# Side-chain swaps in an antibody Fv against chorismate mutase

The target was chorismate mutase from Bacillales: MMVRGIRGATCITADEDQQIMQETAALAREMAEQNGLEPEEIVSVIISTTTDITSGFPAKAVRTMDGWEYVPVMCTHEMDVPGALPLCIRLLMHANTTKTQKEIKHIYRNEAVRLRPDLAGAAAEKEEAR

The starting Fv, with VH and VL each numbered sequentially, was: VH: EVQLVQSGAEVKKPGASVKVSCKASGYSFTDSIFHWVRQAPGQGLEWIGGINALYGTTKYRQKFQGRVTMTADTSTSTVYMELSSLRSEDTAVYYCARQVVDEYILKIDNGFDVWGQGTLVTVSS VL: DVQVTQSPSSLSASVGDRVTITCRSSQSLLDLRKLYVLSWYLHKPGKAPQLLIYEASKRASGVPDRFSGSGSGTDFTLTISSLQPEDFATYYCMQSYYYPITFGQGTKVEIK

Predicted complex (target, then binder):
Amino acid sequence: MMVRGIRGATCITADEDQQIMQETAALAREMAEQNGLEPEEIVSVIISTTTDITSGFPAKAVRTMDGWEYVPVMCTHEMDVPGALPLCIRLLMHANTTKTQKEIKHIYRNEAVRLRPDLAGAAAEKEEAR
Amino acid sequence: EVQLVQSGAEVKKPGASVKVSCKASGYSFTDSIFHWVRQAPGQGLEWIGGINALYGTTKYRQKFQGRVTMTADTSTSTVYMELSSLRSEDTAVYYCARQVVDEYILKIDNGFDVWGQGTLVTVSS
Amino acid sequence: DVQVTQSPSSLSASVGDRVTITCRSSQSLLDLRKLYVLSWYLHKPGKAPQLLIYEASKRASGVPDRFSGSGSGTDFTLTISSLQPEDFATYYCMQSYYYPITFGQGTKVEIK
């Protein structure tokens, strides 16, 4: 059993609390599910958003998920650099696992798939992407 | 300034494989996706696939899936494309091209800003 | 797959002429930055393709200002305001918002 970092990223389409809540929870859930993790195995979640996200706290979305009440979560901001992908929510999840670094599945959703277009699930291969 | 230099022309028989190299010089290699694009005689440009230079992960156009393999060697700043089970319709000039995509800084450049000189692959019996 | 269709397939023009090439996408190419993910390339036989325009309207470094791009929705235009001898080539649009990445079929600009 070792601690591994798992990266995740998503985007919303407008700075709205409902989208922040919905998309942060969906990202956290997929990160855990794709890596075979229960909340008890998650050490922490660090959330970073671009500075154009001001309408709510993504950490609230994670903490209110059923079974995630005791997962430590903190919100931060990305560096405000012109030209970066906007309306982006990133998660860095630390978890106890037996998986190797190469076995860890990093999760990219919505517009953030364009940060890793090389991944099998990165393109709009499924109807949900568009 | 980044330059992409490709390996030389190749003549192959049907059923063989070809491996084309593309060496990058100048800037960092690992902040980019390298794409392969071909042009058959009398035809337009056709995207084959791409490789993330940092991770070595690939995405291929469906028609090439199972016949194409792309690899990257960060120590030499070189990407490779291998196309197997060659047919006469694979005769084309093969280009590598760079797109800057760096997830660490949320950067996605739109467009292929640097291209290799092209490699003619001729498939004939 | 998202298709991009160019018009015309070829044209003949003289030095000094204004040339317009169109590209139509089967889907919107608008990203979250409100930029269209469409680029234009110049290609001469025996040479590497050259990026002219990216994000529908932005001129790449070193590209003369006689080249301009415009468009919205699904319709895009490359304009050469005064054709020069070195501009006789084949021009391609490319969409890179969706995978697979797709090119237009090309527009050959020939000397009249």
């Amino acid at each position: 059993m070792m601690v591994r970092g798992i990266r995740g990223a998503t985007c919303i389409t407008a700075d709205e609390d409902q989208q922040i809540m919905q998309e942060t929870a969906a990202l956290a859930r997929e990160m855990a599910e794709q890596n075979g993790l229960e909340p008890e195995e998650i050490v922490s979640v660090i959330i970073s958003t671009t500075t154009d996200i001001t309408s709510g706290f993504p950490a609230k979305a994670v903490r209110t998920m059923d079974g995630w009440e005791y997962v430590p979560v903190m919100c931060t901001h990305e560096m405000d650099v012109p030209g970066a992908l906007p309306l982006c929510i990133r998660l860095l999840m630390h978890a106890n696992t037996t998986k190797t670094q190469k076995e860890i599945k990093h999760i990219y959703r919505n517009e953030a798939v364009r940060l890793r277009p090389d991944l099998a699930g990165a393109a709009a291969e499924k109807e949900e992407a568009r | 300034e980044v330059q992409l230099v490709q390996s030389g022309a190749e003549v192959k028989k049907p059923g063989a494989s070809v491996k084309v190299s593309c060496k990058a010089s100048g800037y960092s290699f690992t902040d980019s996706i390298f794409h392969w694009v071909r042009q058959a005689p009398g035809q337009g440009l056709e995207w084959i696939g791409g490789i993330n230079a940092l991770y070595g992960t690939t995405k291929y156009r469906q028609k090439f899936q199972g016949r194409v393999t792309m690899t990257a060697d960060t120590s030499t700043s070189t990407v490779y494309m291998e196309l197997s089970s060659l047919r006469s319709e694979d005769t084309a000039v093969y280009y590598c091209a760079r797109q800057v995509v760096d997830e660490y800084i949320l950067k996605i450049d739109n467009g292929f800003d640097v291209w290799g000189q092209g490699t003619l692959v001729t498939v004939s019996s | 797959d998202v298709q991009v269709t160019q018009s015309p397939s070829s044209l003949s023009a003289s030095v000094g002429d204004r040339v317009t090439i169109t590209c139509r996408s089967s889907q919107s190419l608008l990203d979250l930055r409100k930029l269209y993910v469409l680029s234009w390339y110049l290609h001469k036989p025996g040479k590497a393709p050259q990026l002219l325009i990216y994000e529908a309207s932005k001129r790449a470094s070193g590209v003369p200002d006689r080249f301009s791009g415009s468009g919205s929705g699904t319709d895009f235009t490359l304009t050469i305001s005064s054709l020069q001898p070195e501009d006789f080539a084949t021009y391609y649009c490319m969409q890179s918002y969706y995978y697979p990445i797709t090119f237009g079929q090309g527009t050959k600009v020939e000397i009249k």

All structures and outcomes here were computed from a structural model, so they are plausible predictions that no experiment has checked.

## CDR-H2 and the surrounding loops

Round 1, VH N52Y/T57D, gave a far poorer predicted binder than the starting design, which remained the baseline. VH N52 and T57 had both hydrogen-bonded to target D118, and VH T57 also to target R116. The variant could not be placed reliably on the target. Repulsion between the new aspartate and target D118 was a plausible cause, although the swaps were not tested separately.

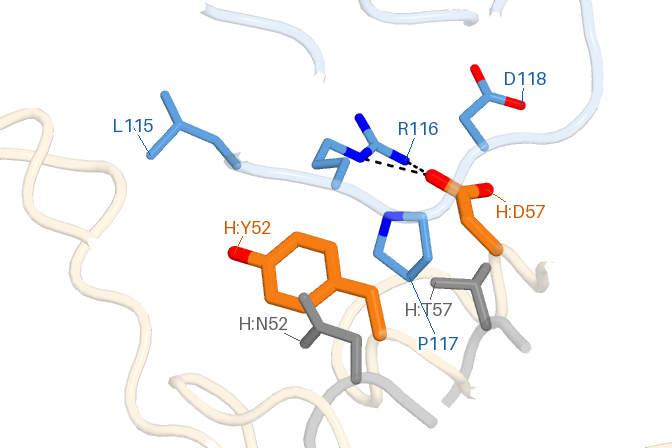
VH N52Y/T57D beside target R116 and D118, with old side chains in gray, new ones in orange and target residues in blue. Only one of the repeated predictions is pictured each time, with dashes for its possible hydrogen bonds; the description keeps to bonds found in a majority of the models.

In round 2, VH Y55Q/K59I with VL Y97Q also made a far poorer predicted binder. In the baseline, hydrogen bonds ran from VH Y55 to target R7, from VH K59 to the backbone of target P117 and L119, and from VL Y97 to target E111. No dependable pose emerged. Isoleucine cannot supply lysine's side-chain hydrogen bonds, and glutamine lacks the rings that had rested on target R116 and R114, so any of the swaps may have contributed.

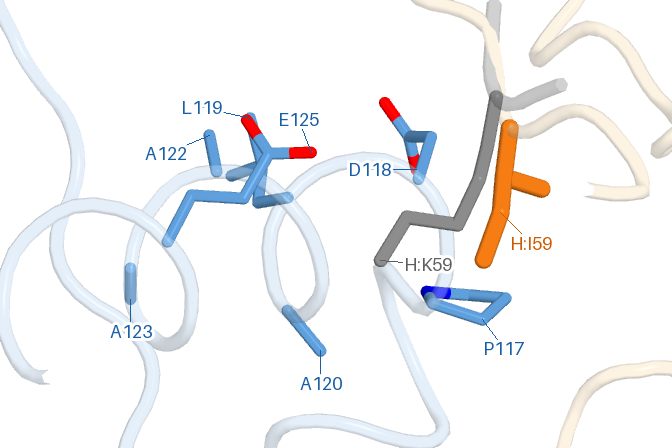
VH K59I near target P117, D118 and L119.

Round 3 combined VH T57L/E103L with VL L32K, and predicted binding fell steeply. VH E103 had formed salt bridges with target R7 and R116 and a hydrogen bond with target Y108, while VL L32 lay against target C11, P86 and E111. The new contacts were too uncertain to read. The swaps removed an acid from among arginines, took away the hydroxyl of VH T57 and put a charge on a partly nonpolar patch, all potentially costly.

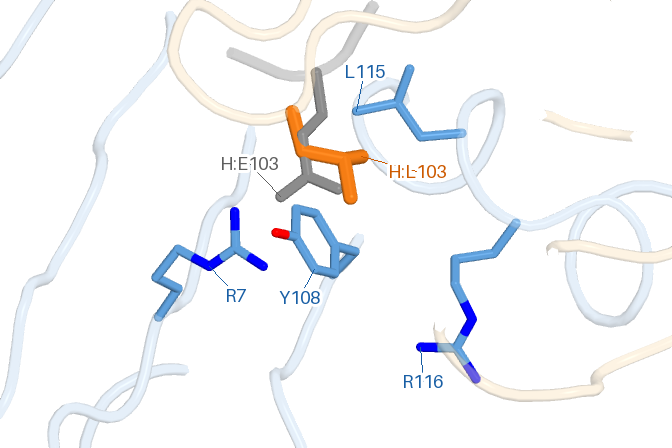
VH E103L among target R7, Y108, L115 and R116.

A poorer predicted binder came from round 4, VH N52Y/Y104D with VL K58T. VH Y52 gave up the asparagine's hydrogen bond to target D118 and lay against target R116 and D118. VH D104 formed a salt bridge with target R7 and a backbone hydrogen bond with target R90, residues the tyrosine had only grazed, while VH Y55 lost its bond to target R7. VL position 58 made no lasting contact in either form. These mixed changes did not clearly explain the decline.

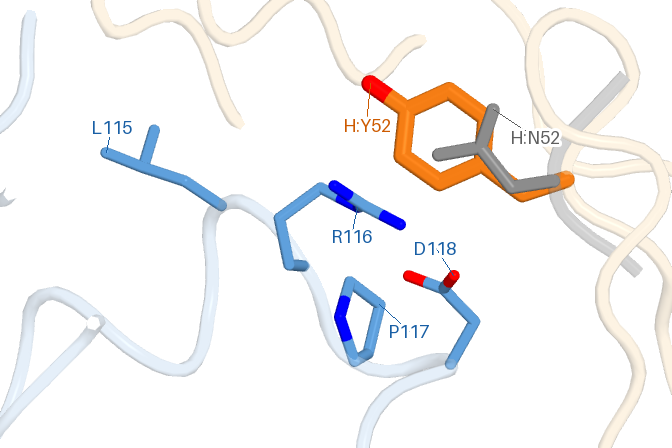
VH N52Y next to target R116, P117 and D118.

Round 5, VH N52K/I108Q, was likewise a poorer predicted binder. VH K52 touched target D118 but neither kept the hydrogen bond nor formed a salt bridge. VH I108 had sat against target R114 and L115, whereas glutamine only brushed R114. Other contacts shifted: VH Y104 and L106 gained packing, but VH V101 left target L115 and VH E103 lost its bond to target Y108. The loss of nonpolar contact at VH position 108 may have been part of the cost.

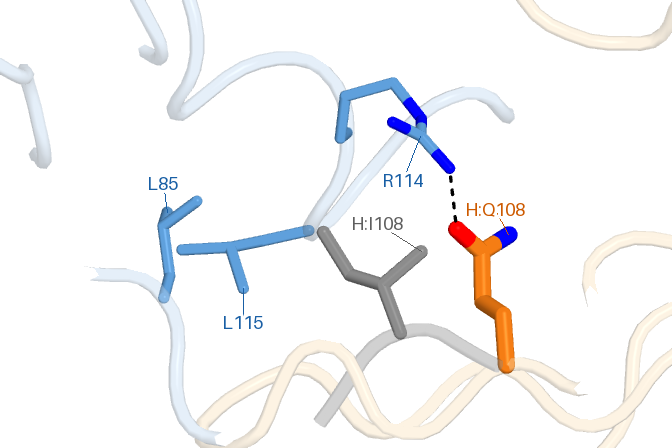
VH I108Q with target L85, R114 and L115.

## CDR-H3 and its neighbours

In round 6, VH Y104D/N110H with VL S96D produced a better predicted binder, which became the baseline. VH D104 again replaced a glancing contact with a salt bridge to target R7 and a backbone hydrogen bond to target R90. VH H110 kept the asparagine's hydrogen bond to target R114, and VL position 96 had no steady contact before or after. VH E103 traded its contacts with target R116 for packing on target R7, to which VH Y55 lost its bond. An added acid suited this basic patch chemically, but VH Y104D had also been part of round 4 and could not take the credit alone.

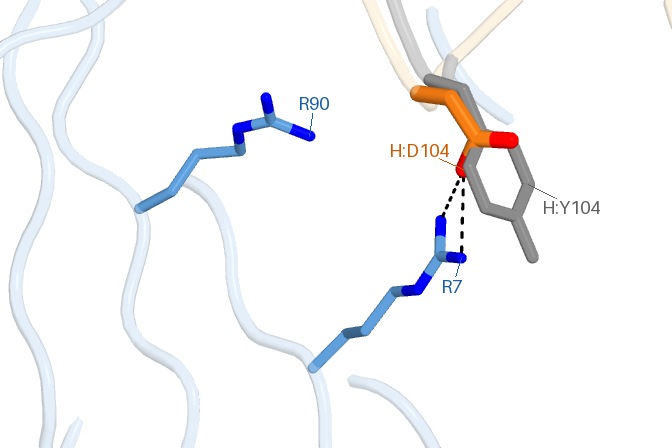
VH Y104D beside target R7 and R90.

Round 7 paired VH N52S with VL Y99L and yielded a far poorer predicted binder. VH N52 had hydrogen-bonded to target D118, and the VL Y99 ring had rested on target P117. The model found no convincing arrangement for the variant. Serine may have been too short to reach the aspartate, and leucine may have matched the proline less well than a flat ring did.

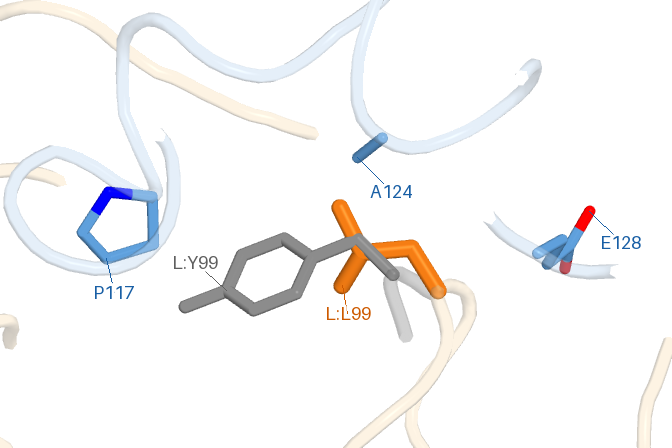
VL Y99L near target P117 and A124.

VH T57E/L106D/I108E, in round 8, was also a far poorer predicted binder. VH L106 had nestled among target E78, C88, R90 and L115, its backbone hydrogen-bonded to that of target L85, and VH I108 had covered target R114 and L115. The variant's position was uncertain. Burying carboxylates in place of these hydrophobic side chains was probably unfavorable, and VH E57 risked repelling target D118.

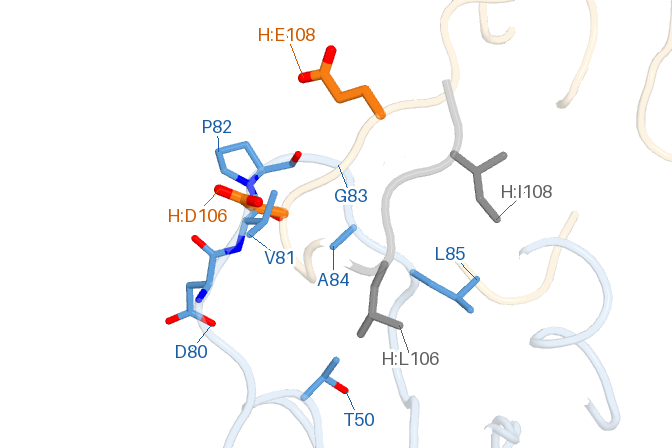
VH L106D/I108E, overlaid on the earlier design's pose, near target T50 and residues D80 to L85.

## The target segment from R114 to D118

Round 9, VH N52Y/T58A/I105N, gave a better predicted binder and was carried forward. As in round 4, VH Y52 exchanged a hydrogen bond to target D118 for packing across target R116 and D118. VH A58 only skimmed target D118 and VH N105 target A84, much as their predecessors had. VH E103 regained contact with target R116, while VH T57 lost its bond to that arginine and VH V101 loosened from target L115. Because VH N52Y had also appeared in poorer variants, the outcome seemed to depend on the accompanying residues.

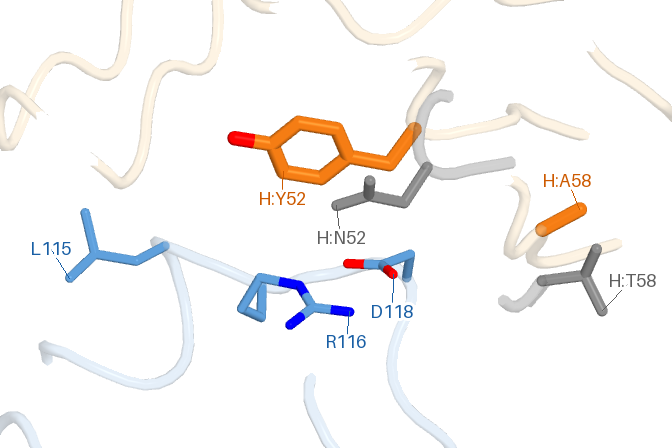
VH N52Y/T58A alongside target L115, R116 and D118.

With VH Y55N/V101L and VL Y97H, round 10 made a far poorer predicted binder. VH Y55 had leaned on target R116, VL Y97 had hydrogen-bonded to target E111 and lain against target R114, and VH V101 had made only marginal contact. No trustworthy pose was obtained. Replacing the tyrosines with smaller polar residues removed the better-engaged side chains and was the likelier cause.

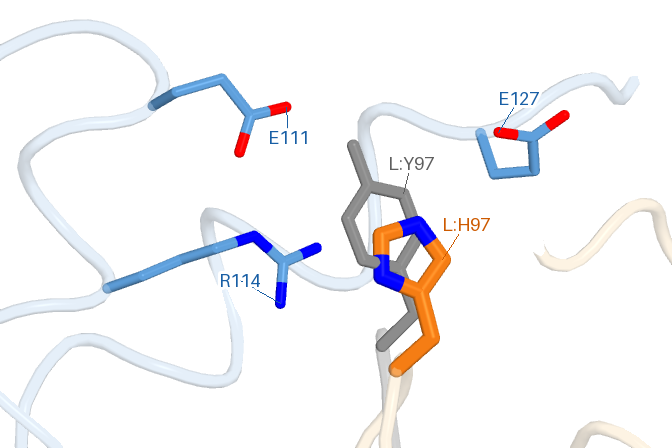
VL Y97H with target E111 and R114.

Predicted binding again dropped sharply in round 11, VH Y55G/E103M. VH E103 had fitted against target R7, Y108, L115 and R116, with a salt bridge to R7 and a hydrogen bond to Y108. The complex could not be modelled with confidence. Methionine offered similar length without the charge, and glycine left nothing at VH position 55 to cover target R116, so both swaps probably removed useful contacts.

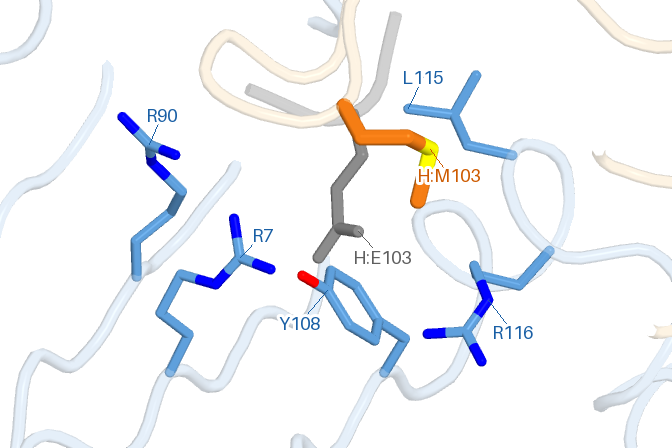
VH E103M among target R7, R90, Y108 and R116.

Round 12, VH I33M/T57I/L106V, gave a far poorer predicted binder as well. VH I33 had touched target P117, VH T57 had hydrogen-bonded to target D118, and VH L106 had reached toward target C88 and L115. Without a reliable pose, the cause could only be inferred: isoleucine lacks threonine's hydroxyl, and valine may have been too short for the leucine's site.

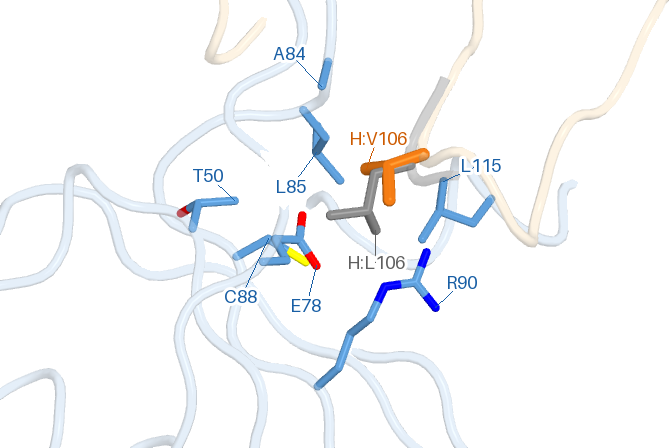
VH L106V surrounded by target E78, L85, C88, R90 and L115.

## Around target R116 and P117

In round 13, VH F34I/V101L was a better predicted binder and became the baseline. Valine at VH position 101 had scarcely reached target R114 and L115, whereas the longer leucine settled against target P117. VH position 34 had no stable target contact either way. The added nonpolar contact was a reasonable explanation, though an indirect effect of VH F34I could not be excluded. The result also pointed to the tyrosine swaps as the problem in round 10.

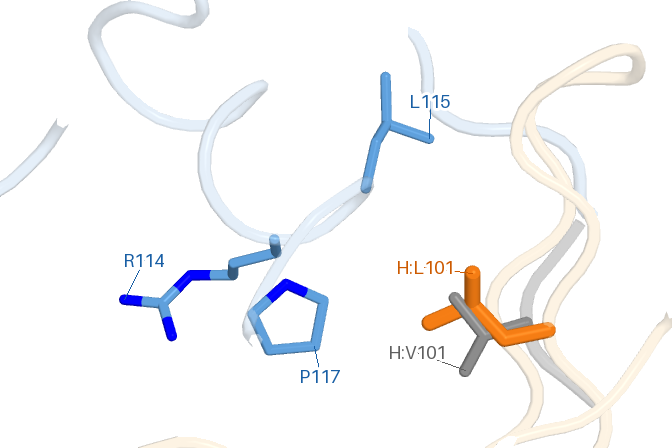
VH V101L near target R114, L115 and P117.

A far poorer predicted binder resulted from round 14, VH S28T/Y55Q. VH position 28 did not engage the target before or after. VH Q55 hydrogen-bonded to target R116 where the tyrosine had packed against it, and VH E103 no longer packed against target R7. Aromatic rings offer arginine a broad, flat surface, and a hydrogen bond apparently did not replace it.

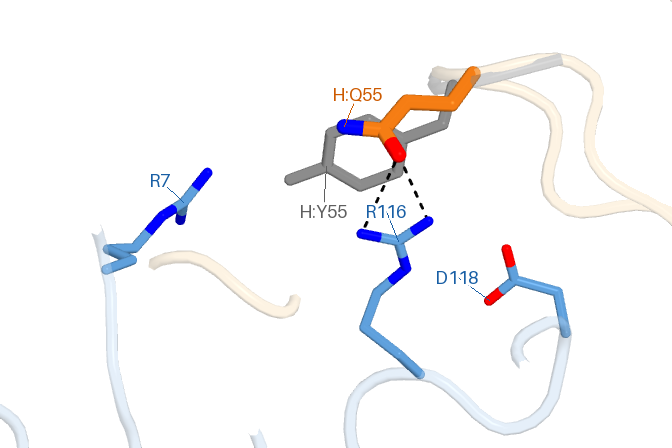
VH Y55Q beside target R7, R116 and D118.

Round 15, VH Y55E/I108E, also left predicted binding far poorer. VH E55 formed a salt bridge with target R116 but sat close to the like charge of target D118, and VH E108 lost the isoleucine's hold on target R114 and L115. The pose shifted: VH D109 gained a salt bridge with target R114, while VH L106 came away from target E78, C88 and R90. The new charge pairs seemingly did not compensate for the lost packing.

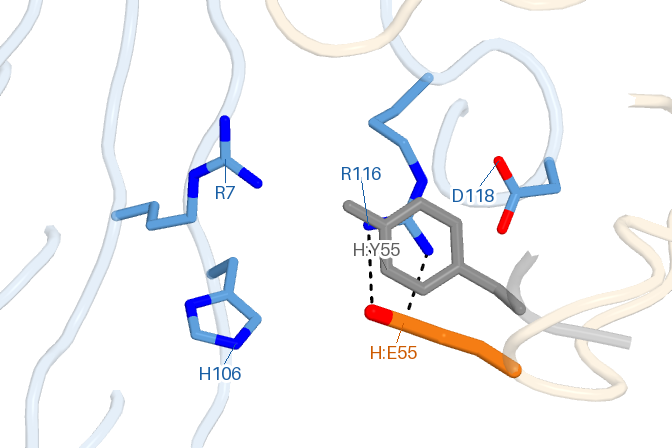
VH Y55E with target R7, H106, R116 and D118.

Round 16 joined VH I33M with VL I101V and gave a better predicted binder, which was kept. VH M33 rested on target P117 as the isoleucine had, and VL position 101 stayed without steady contact. VH K59 recovered a hydrogen bond to the backbone of target P117. The flexible methionine may have fitted the proline better, but these small changes did not establish the cause.

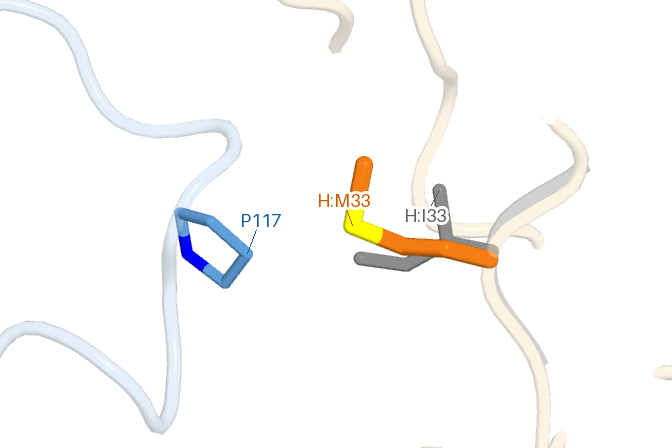
VH I33M against target P117.

## The interface as a whole

The round 16 design was the best overall, a far better predicted binder than the start, with a confidently modelled interface. It carried VH I33M/F34I/N52Y/T58A/V101L/Y104D/I105N/N110H and VL S96D/I101V.

Its sequence was: VH: EVQLVQSGAEVKKPGASVKVSCKASGYSFTDSMIHWVRQAPGQGLEWIGGIYALYGTAKYRQKFQGRVTMTADTSTSTVYMELSSLRSEDTAVYYCARQVLDEDNLKIDHGFDVWGQGTLVTVSS VL: DVQVTQSPSSLSASVGDRVTITCRSSQSLLDLRKLYVLSWYLHKPGKAPQLLIYEASKRASGVPDRFSGSGSGTDFTLTISSLQPEDFATYYCMQDYYYPVTFGQGTKVEIK

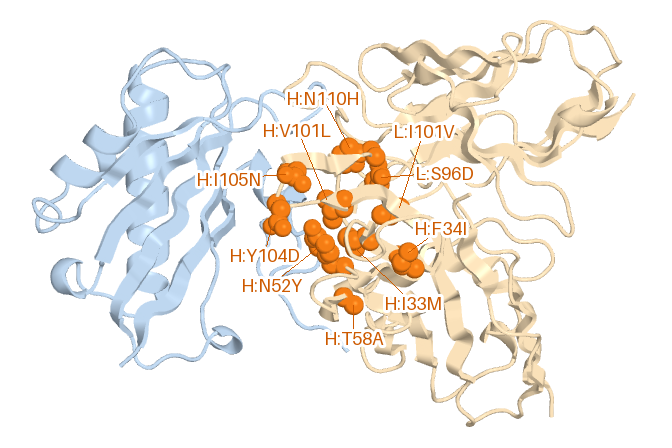
The final complex, with the target in pale blue, the binder in pale orange and side chains that differ from the start as orange spheres.

The predictions favored a CDR-H3 with both acidic and hydrophobic parts. VH E103 and D104 paired with target R7 and made backbone hydrogen bonds with target R90. VH L106 filled the site by target C88 and L115, and VH I108 covered target R114 and L115. Nearby, VL L32 and R33 lay against target P86, and VL Y97 offered a ring and hydrogen bonds to target E111 and R114.

Around target P117, the predictions favored nonpolar or aromatic side chains, namely VH M33, VH L101 and VL Y99, with VH K59 bonding to the proline's backbone. Target R116 was best served by tyrosines at VH positions 52 and 55, and target D118 by the hydroxyl of VH T57.

Every variant that replaced VH Y55, T57, E103, L106 or I108, or VL Y97, was a poorer predicted binder, although each carried other swaps too. On that evidence, the predictions favored keeping these rings and hydrophobic anchors, placing acids by target R7, and avoiding acids beside target D118 or at VH positions 106 and 108.